Nanobody design against the Acidobacteriota damage-inducible protein DinB

Target sequence: MEIESFVSNWNRIHKQTARVLQAAPADKLEWQPAVGMFTLRQLITHIPQAELMIARSALAGSMQKADLDLSNAGVEEIVNAFDRNHAELAEEVSKLTPEQVDEEVEAFGHKMPRRVLLRVMTEHEIHHRGQLFTYLRLAGVEPPNIY

Starting nanobody, numbered sequentially rather than by an antibody scheme: EVQLQASGGGLVQAGGSLRLSCAASGRTDGIYVMAWFRQAPGKEREFVTAINRKGVPLSYTDSVKGRFTISRDNAKNTVYLEMNSLKPEDTAVYYCATGTDLISEIDLWLPEAYYWGQGTQVTVSS

This is the structural model for those sequences.
């Protein structure tokens, strides 16, 4: 993994995800498409919370807390936290050496190279961003063009 | 609202066995994944194993593979954890949790993706 290429791609993914998050209708945050699914609030808070936990765990090489309380936040506050956390995390990740990128880490009950956990982080964001597109359609919102 | 009640913890010698159970009640029709997590003293709550609504185990943390078995009885809305060959490092509070059908494979590991029940203490003496 070339860390500069990874961070460049992660920045692109982040900008796209942030645009989709910003489109969430504030008056529908407690809505859910069906019983057993995230509410819209849970989905848009899960994305930045999960990223923070996964990224910090990858950087530390061990399981870390994501102490980010967005439970009562509005959409703008959620996006602002997502942007601030990304900027800080991306700067830290950009400093990883090739040796550190390949180093084994242990988090979430598994051992893997740091690069694998970083890749999992971006895959998770894209997965839930796609889910959020569907939520927006169901909520009567046209999702933004991110391509 | 879902209510989760975990039981079956206790004190056991290394090499011994325990069976934990977790009964779900209330609004259970939205339960797609049931999972076990554990929290050892001074550590963060970590994923142990999960099972889907068809009773297929989804994942086991590396340290318990081959020793722990998750199973599910959908008629009783109950999940079980059979713990064999117990080690002192298995000492923890064990929590059961339930999750949605929107959980990606990575979300199985993430505590915030779940609704939580009360824990049960497992203590393994050497």

All structures and outcomes here come from computational predictions of the binding interface, and none was measured.

1. The first candidate was G30V+Y32F+L110R. The nanobody's G30 and Y32, in CDR1, had no steady contacts, while L110 in CDR3 rested against target H46, A50 and M53. These edits were predicted to diminish binding sharply. No reliable pose emerged. Putting a charged arginine on that largely nonpolar patch was a plausible cause, though the CDR1 edits could have contributed.

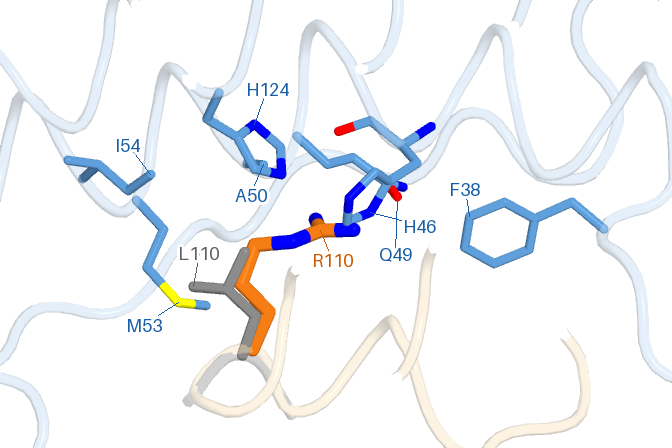
L110R near target H46, A50 and M53, with the variant laid onto the earlier pose (old side chain gray, new one orange, target residues blue). In every panel, a dashed line is a polar contact in that particular model; only those that persist from model to model count as bonds in the text.

2. G30T+L110P replaced the same glycine and the same leucine beside target H46, A50 and M53. The modelled interaction got much weaker, and the nanobody could not be placed with confidence. Proline reaches less far than leucine and constrains the backbone, so it may have both uncovered the patch and bent CDR3.

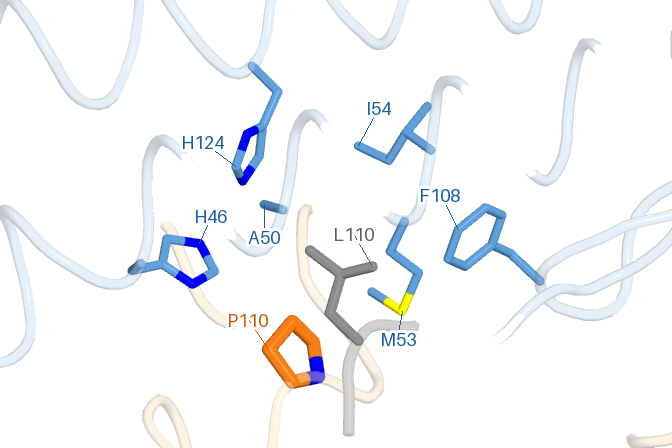
L110P with target H46, A50, M53 and I54.

3. G30T+S59D+I106L changed two residues without steady contacts, G30 and S59 (CDR2), plus I106 in CDR3, which lay against target I54 and H124. The combination was expected to hurt badly. With no dependable pose, the cause stayed open. Leucine branches differently from isoleucine and might have fitted poorly, but the lost glycine and added charge were also suspects.

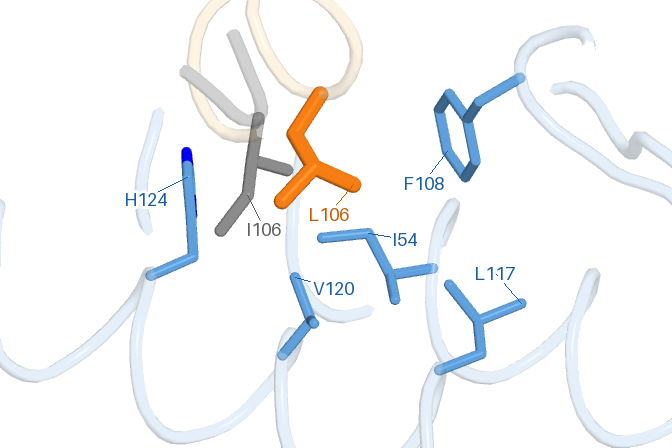
I106L with target I54, F108, V120 and H124.

4. In G30Y+D101E, neither original residue, in CDR1 or CDR3, touched the target consistently. The pair was predicted to be harmful, so the starting design remained the current lead. The pose was again uncertain, and contacts offered no explanation. Every candidate so far had replaced G30, suggesting that CDR1 might need glycine's backbone freedom, although that edit was never made alone.

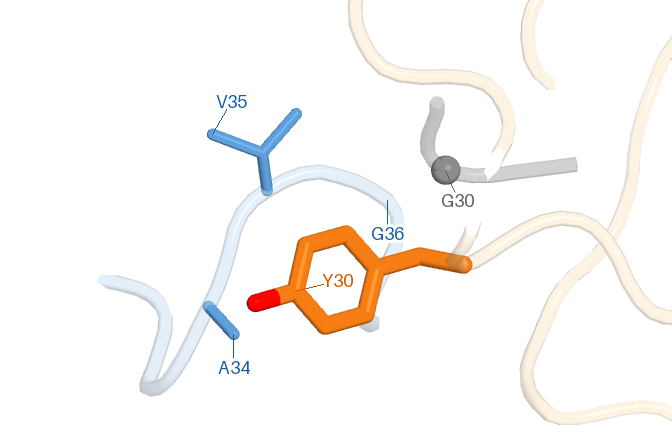
G30Y with target A34, V35 and G36.

5. D29W+T100Q edited a CDR1 and a CDR3 position that also lacked steady contacts. The modelled interaction got weaker. W29 settled on target V35, Q100 grazed G36, M37 and F38, and the pose shifted. Larger side chains may have nudged the nanobody away from a better fit along this target loop.

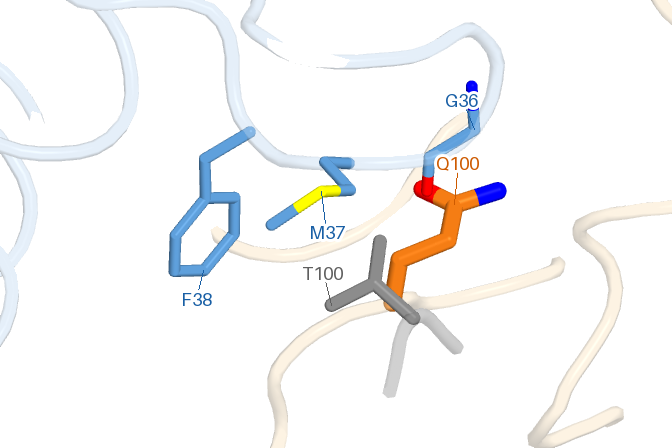
T100Q with target G36, M37 and F38.

6. T100G+I103L changed two CDR3 residues, neither in regular contact with the target. This was predicted to boost binding, and the candidate became the current lead. G100 only brushed target G36, and L103 had no steady partner. The gains lay elsewhere: the nanobody's Y32 met G36, its framework E46 met M63, and D101 formed a backbone-to-backbone hydrogen bond with G36. Removing the threonine side chain may have let the two backbones approach, though I103L could share the credit.

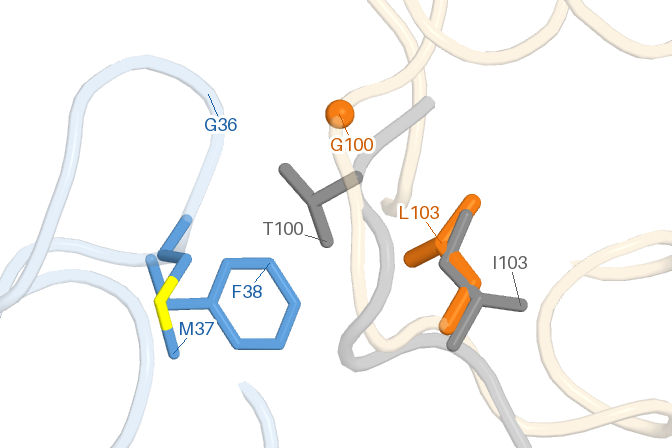
I103L and T100G with target G36, M37 and F38.

7. Next came D29E+L103Y+L110F. In the current lead, D29 skimmed target V35, L103 had no consistent contact, and L110 sat on A50, I54 and F108. The set was expected to hurt. E29 still only skimmed V35, Y103 reached target H127 and Q131, and F110 covered H46, A50, M53 and F108. However, the pose moved, the Y32 and E46 contacts just gained disappeared, and the nanobody's D62 came near target E106, a like charge. That rearrangement probably outweighed the new packing.

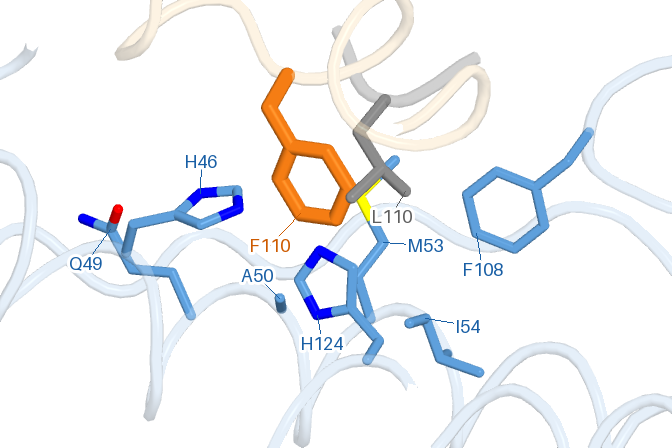
L110F with target H46, A50, M53 and F108.

8. D29Y+S104T replaced the aspartate at the edge of target V35 and a CDR3 serine lying against H127. The modelled interaction got stronger, and both edits were carried forward. Y29 packed on V35, T104 stayed on H127, and the nanobody's W109 gained a hydrogen bond to target H110 and contact with M112. A ring suits valine better than a carboxylate does, but tryptophan had also reached V35 in a weaker candidate, so threonine's extra methyl and greater rigidity may have mattered too.

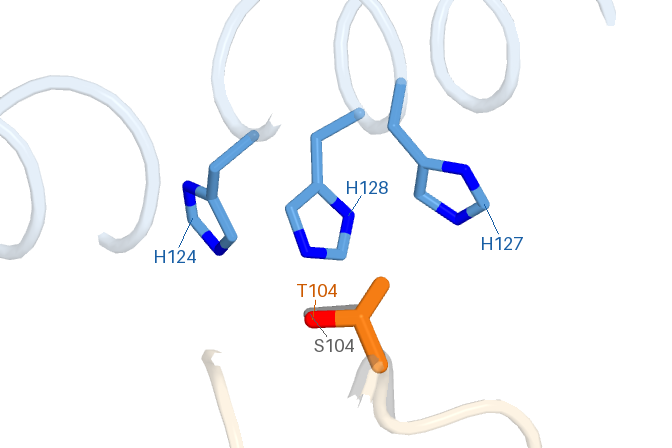
S104T with target H124, H127 and H128.

9. L103F+D107P changed L103, which by now leaned on target F38, and D107, which hydrogen-bonded to H46, H124 and H128. The pair was predicted to be very harmful. No trustworthy pose was found. Proline cannot replace a carboxylate's hydrogen bonds to clustered histidines, making D107P the likelier cause, although the bulkier F103 was not tested separately.

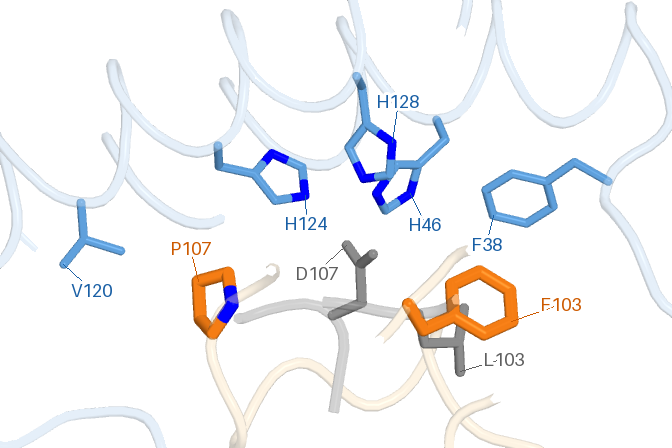
L103F and D107P with target F38, H46, H124 and H128.

10. Y29L+D101T+I106F altered Y29 on target V35, D101 with its backbone bond to G36, and I106 against V120 and H124. Predicted binding diminished greatly, and the model gave no clear placement. Phenylalanine may have been too large for the space at 106, while the other edits could have loosened the hold on the loop around G36.

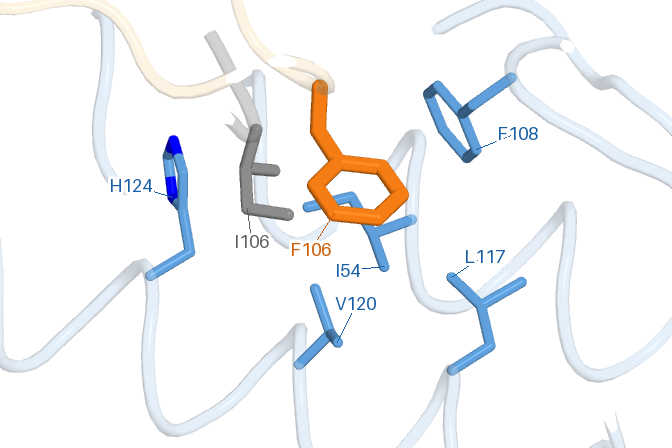
I106F with target I54, F108, V120 and H124.

11. Y32V+L103A shortened the side chains that touched target G36 and F38, respectively. This was expected to hurt severely. The complex had no convincing pose, plausibly because both edits withdrew packing from the same target loop.

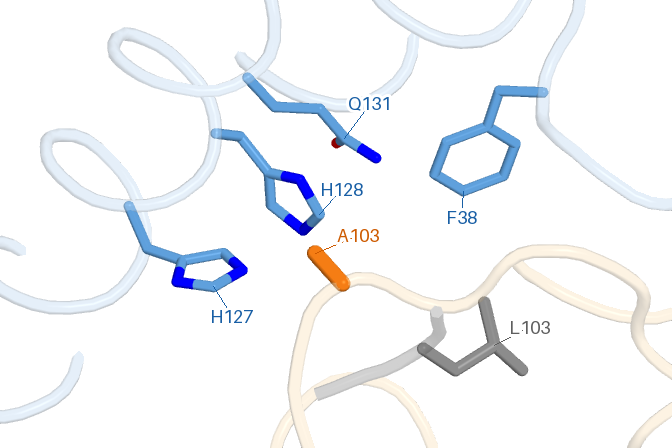
L103A near target F38, H127 and Q131, with the variant laid onto the earlier pose.

12. L102D+I106P+E112A lay entirely in CDR3. L102 had rested on target M37, I106 on V120 and H124, and E112 lightly on H46, Q49, A50 and M53. The modelled interaction got weaker. D102 left M37 to hydrogen-bond with Q131, P106 kept isoleucine's partners, and A112 just grazed Q49. The nanobody's L103 also lost F38, and its P111 lost M63. The new polar bond apparently did not repay the lost hydrophobic packing.

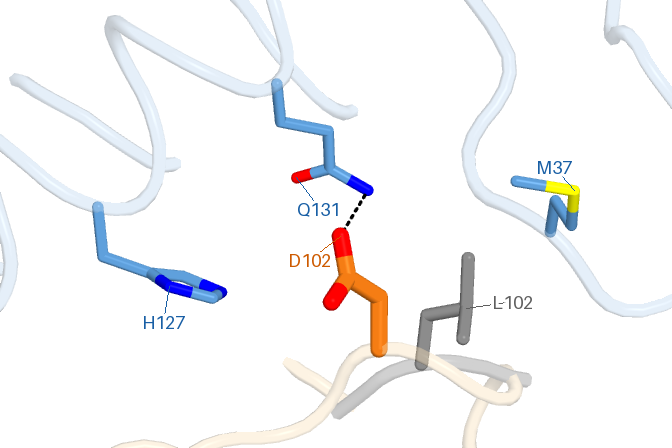
L102D with target M37, H127 and Q131.

13. G100T+L110F+E112S replaced the glycine brushing target G36, the leucine on A50, I54 and F108, and the glutamate loosely touching the helix around Q49. The edits were predicted to be harmful. T100 contacted M37, F110 lay on H46, A50 and M53, and S112 hydrogen-bonded to Q49. But the pose shifted, Y29 left V35, D101 lost its bond to G36, and the nanobody's D62 again approached target E106. Losing that bond as threonine returned supported the idea that glycine let the backbones meet.

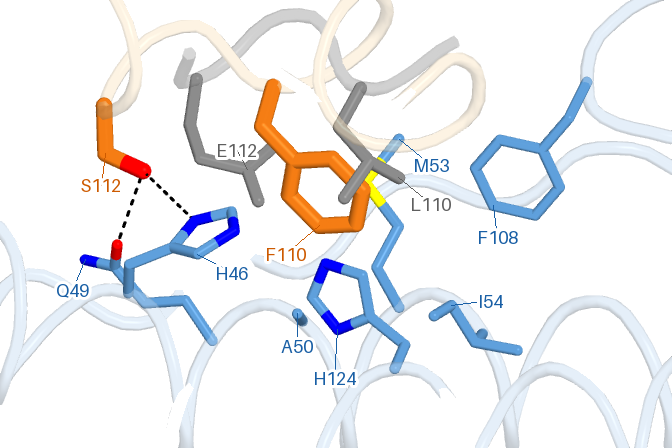
L110F and E112S with target H46, Q49, A50 and M53.

14. In N52G+L110F+A113L, N52 (CDR2) and A113 (CDR3) had no steady partners, while L110 sat on target A50, I54 and F108. The combination was expected to help, and it became the current lead. G52 made no regular contact, F110 spanned H46, A50, M53 and F108, and L113 reached F38. I106 traded V120 for I54 and F108, and D107 packed against H46, though W109 lost its bond to target H110. Fuller hydrophobic coverage probably explained the gain. L110F had also appeared in two weaker candidates, so its value may have depended on the accompanying edits.

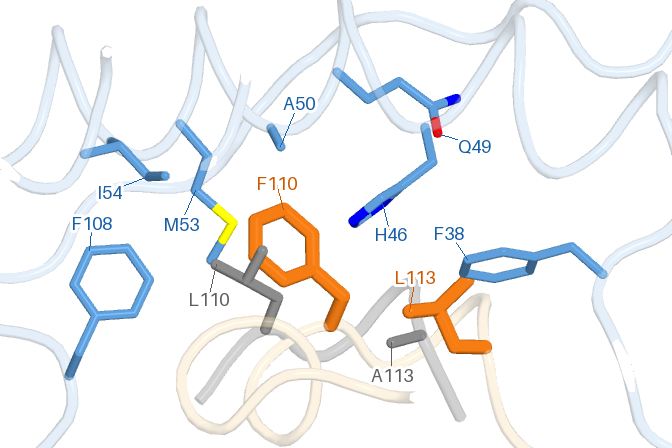
L110F and A113L with target F38, H46, A50, M53 and F108.

15. T104I+I106P changed the threonine on target H127 and the isoleucine against I54, F108 and H124. The modelled interaction got far weaker. The nanobody adopted a different pose, with I104 only grazing F38 and P106 lacking a steady partner. Proline had kept its contacts in candidate 12, so the disruption may have depended on also losing threonine or on the changed surroundings.

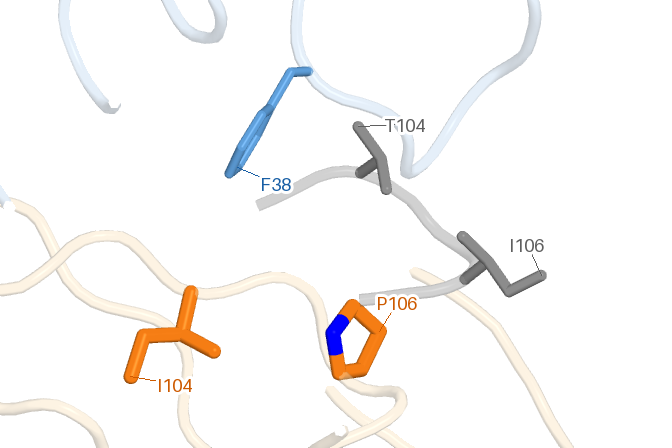
I106P and T104I near target F38, with the old binder laid onto the new pose.

16. G100Y+L102W put large rings where glycine had brushed target G36 and leucine had covered M37. This was predicted to diminish binding. Y100 lay along G36, M37 and F38 and hydrogen-bonded to Q42, while W102 touched M37 and Q131. These added contacts did not explain the result, though strain from the extra bulk was one possibility.

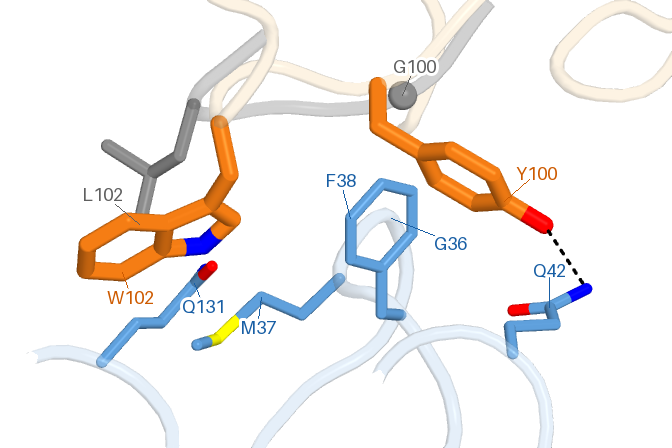
L102W and G100Y with target G36, M37, F38, Q42 and Q131.

17. L102E+L113V replaced the leucines on target M37 and F38, respectively. The pair was expected to hurt. E102 lay against M37 and F38 and hydrogen-bonded to the F38 backbone, while V113 touched F38 and H46. D101 lost its bond to G36, and the nanobody's D62 neared target E106. A charge beside nonpolar residues, together with the lost backbone pairing, probably cost more than the new contacts returned.

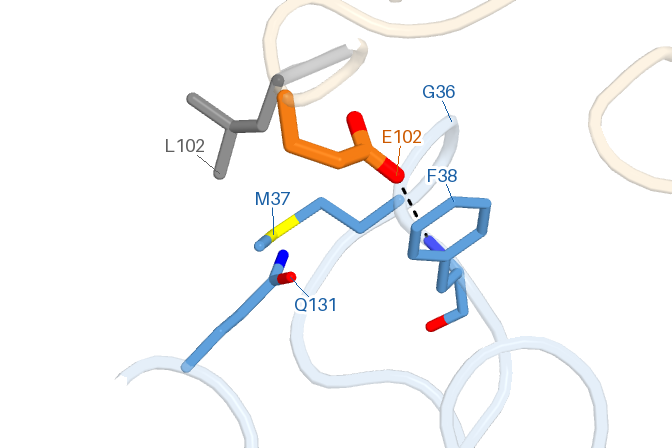
L102E with target G36, M37, F38 and Q131.

Candidate 14 was the best overall, carrying D29Y+N52G+T100G+I103L+S104T+L110F+A113L. Its interface was modelled with confidence, and it was predicted to bind far better than the starting design.

Final sequence: EVQLQASGGGLVQAGGSLRLSCAASGRTYGIYVMAWFRQAPGKEREFVTAIGRKGVPLSYTDSVKGRFTISRDNAKNTVYLEMNSLKPEDTAVYYCATGGDLLTEIDLWFPELYYWGQGTQVTVSS

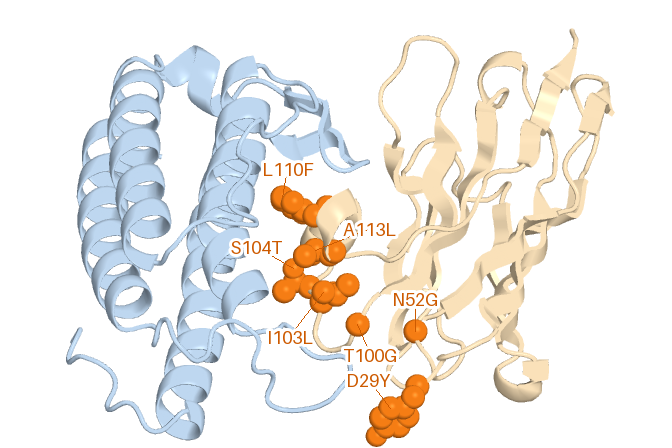
The final complex, with the target pale blue, the nanobody pale orange and side chains that differ from the start shown as orange spheres.

Because edits always came in groups, preferences at single positions remain inferences. The predictions favor a CDR3 that presents D107 to target H46, H124 and H128, flanked by hydrophobic side chains: isoleucine at 106 against I54, F108 and H124, tryptophan at 109 against M63, F108 and G109, and leucine or, in the right setting, phenylalanine at 110 over A50 and its neighbors. A small polar residue such as T104 suits target H127.

Along the target's V35 to F38 loop, they favor tyrosine at 29, leucines at 102, 103 and 113, and glycine at 100, which appears to let D101 pair with the G36 backbone. The framework adds a salt bridge from E44 to target K65 and hydrogen bonds from D62 to target G109 and H110.

The predictions argue against replacing G30, I106 or D107, shrinking Y32 or L103, adding bulk at 100, placing a charge at 102 or 110, and putting proline at 110. Extra contacts are best treated with caution when they come with a shifted pose, break the backbone bond to G36, or bring the nanobody's D62 toward target E106.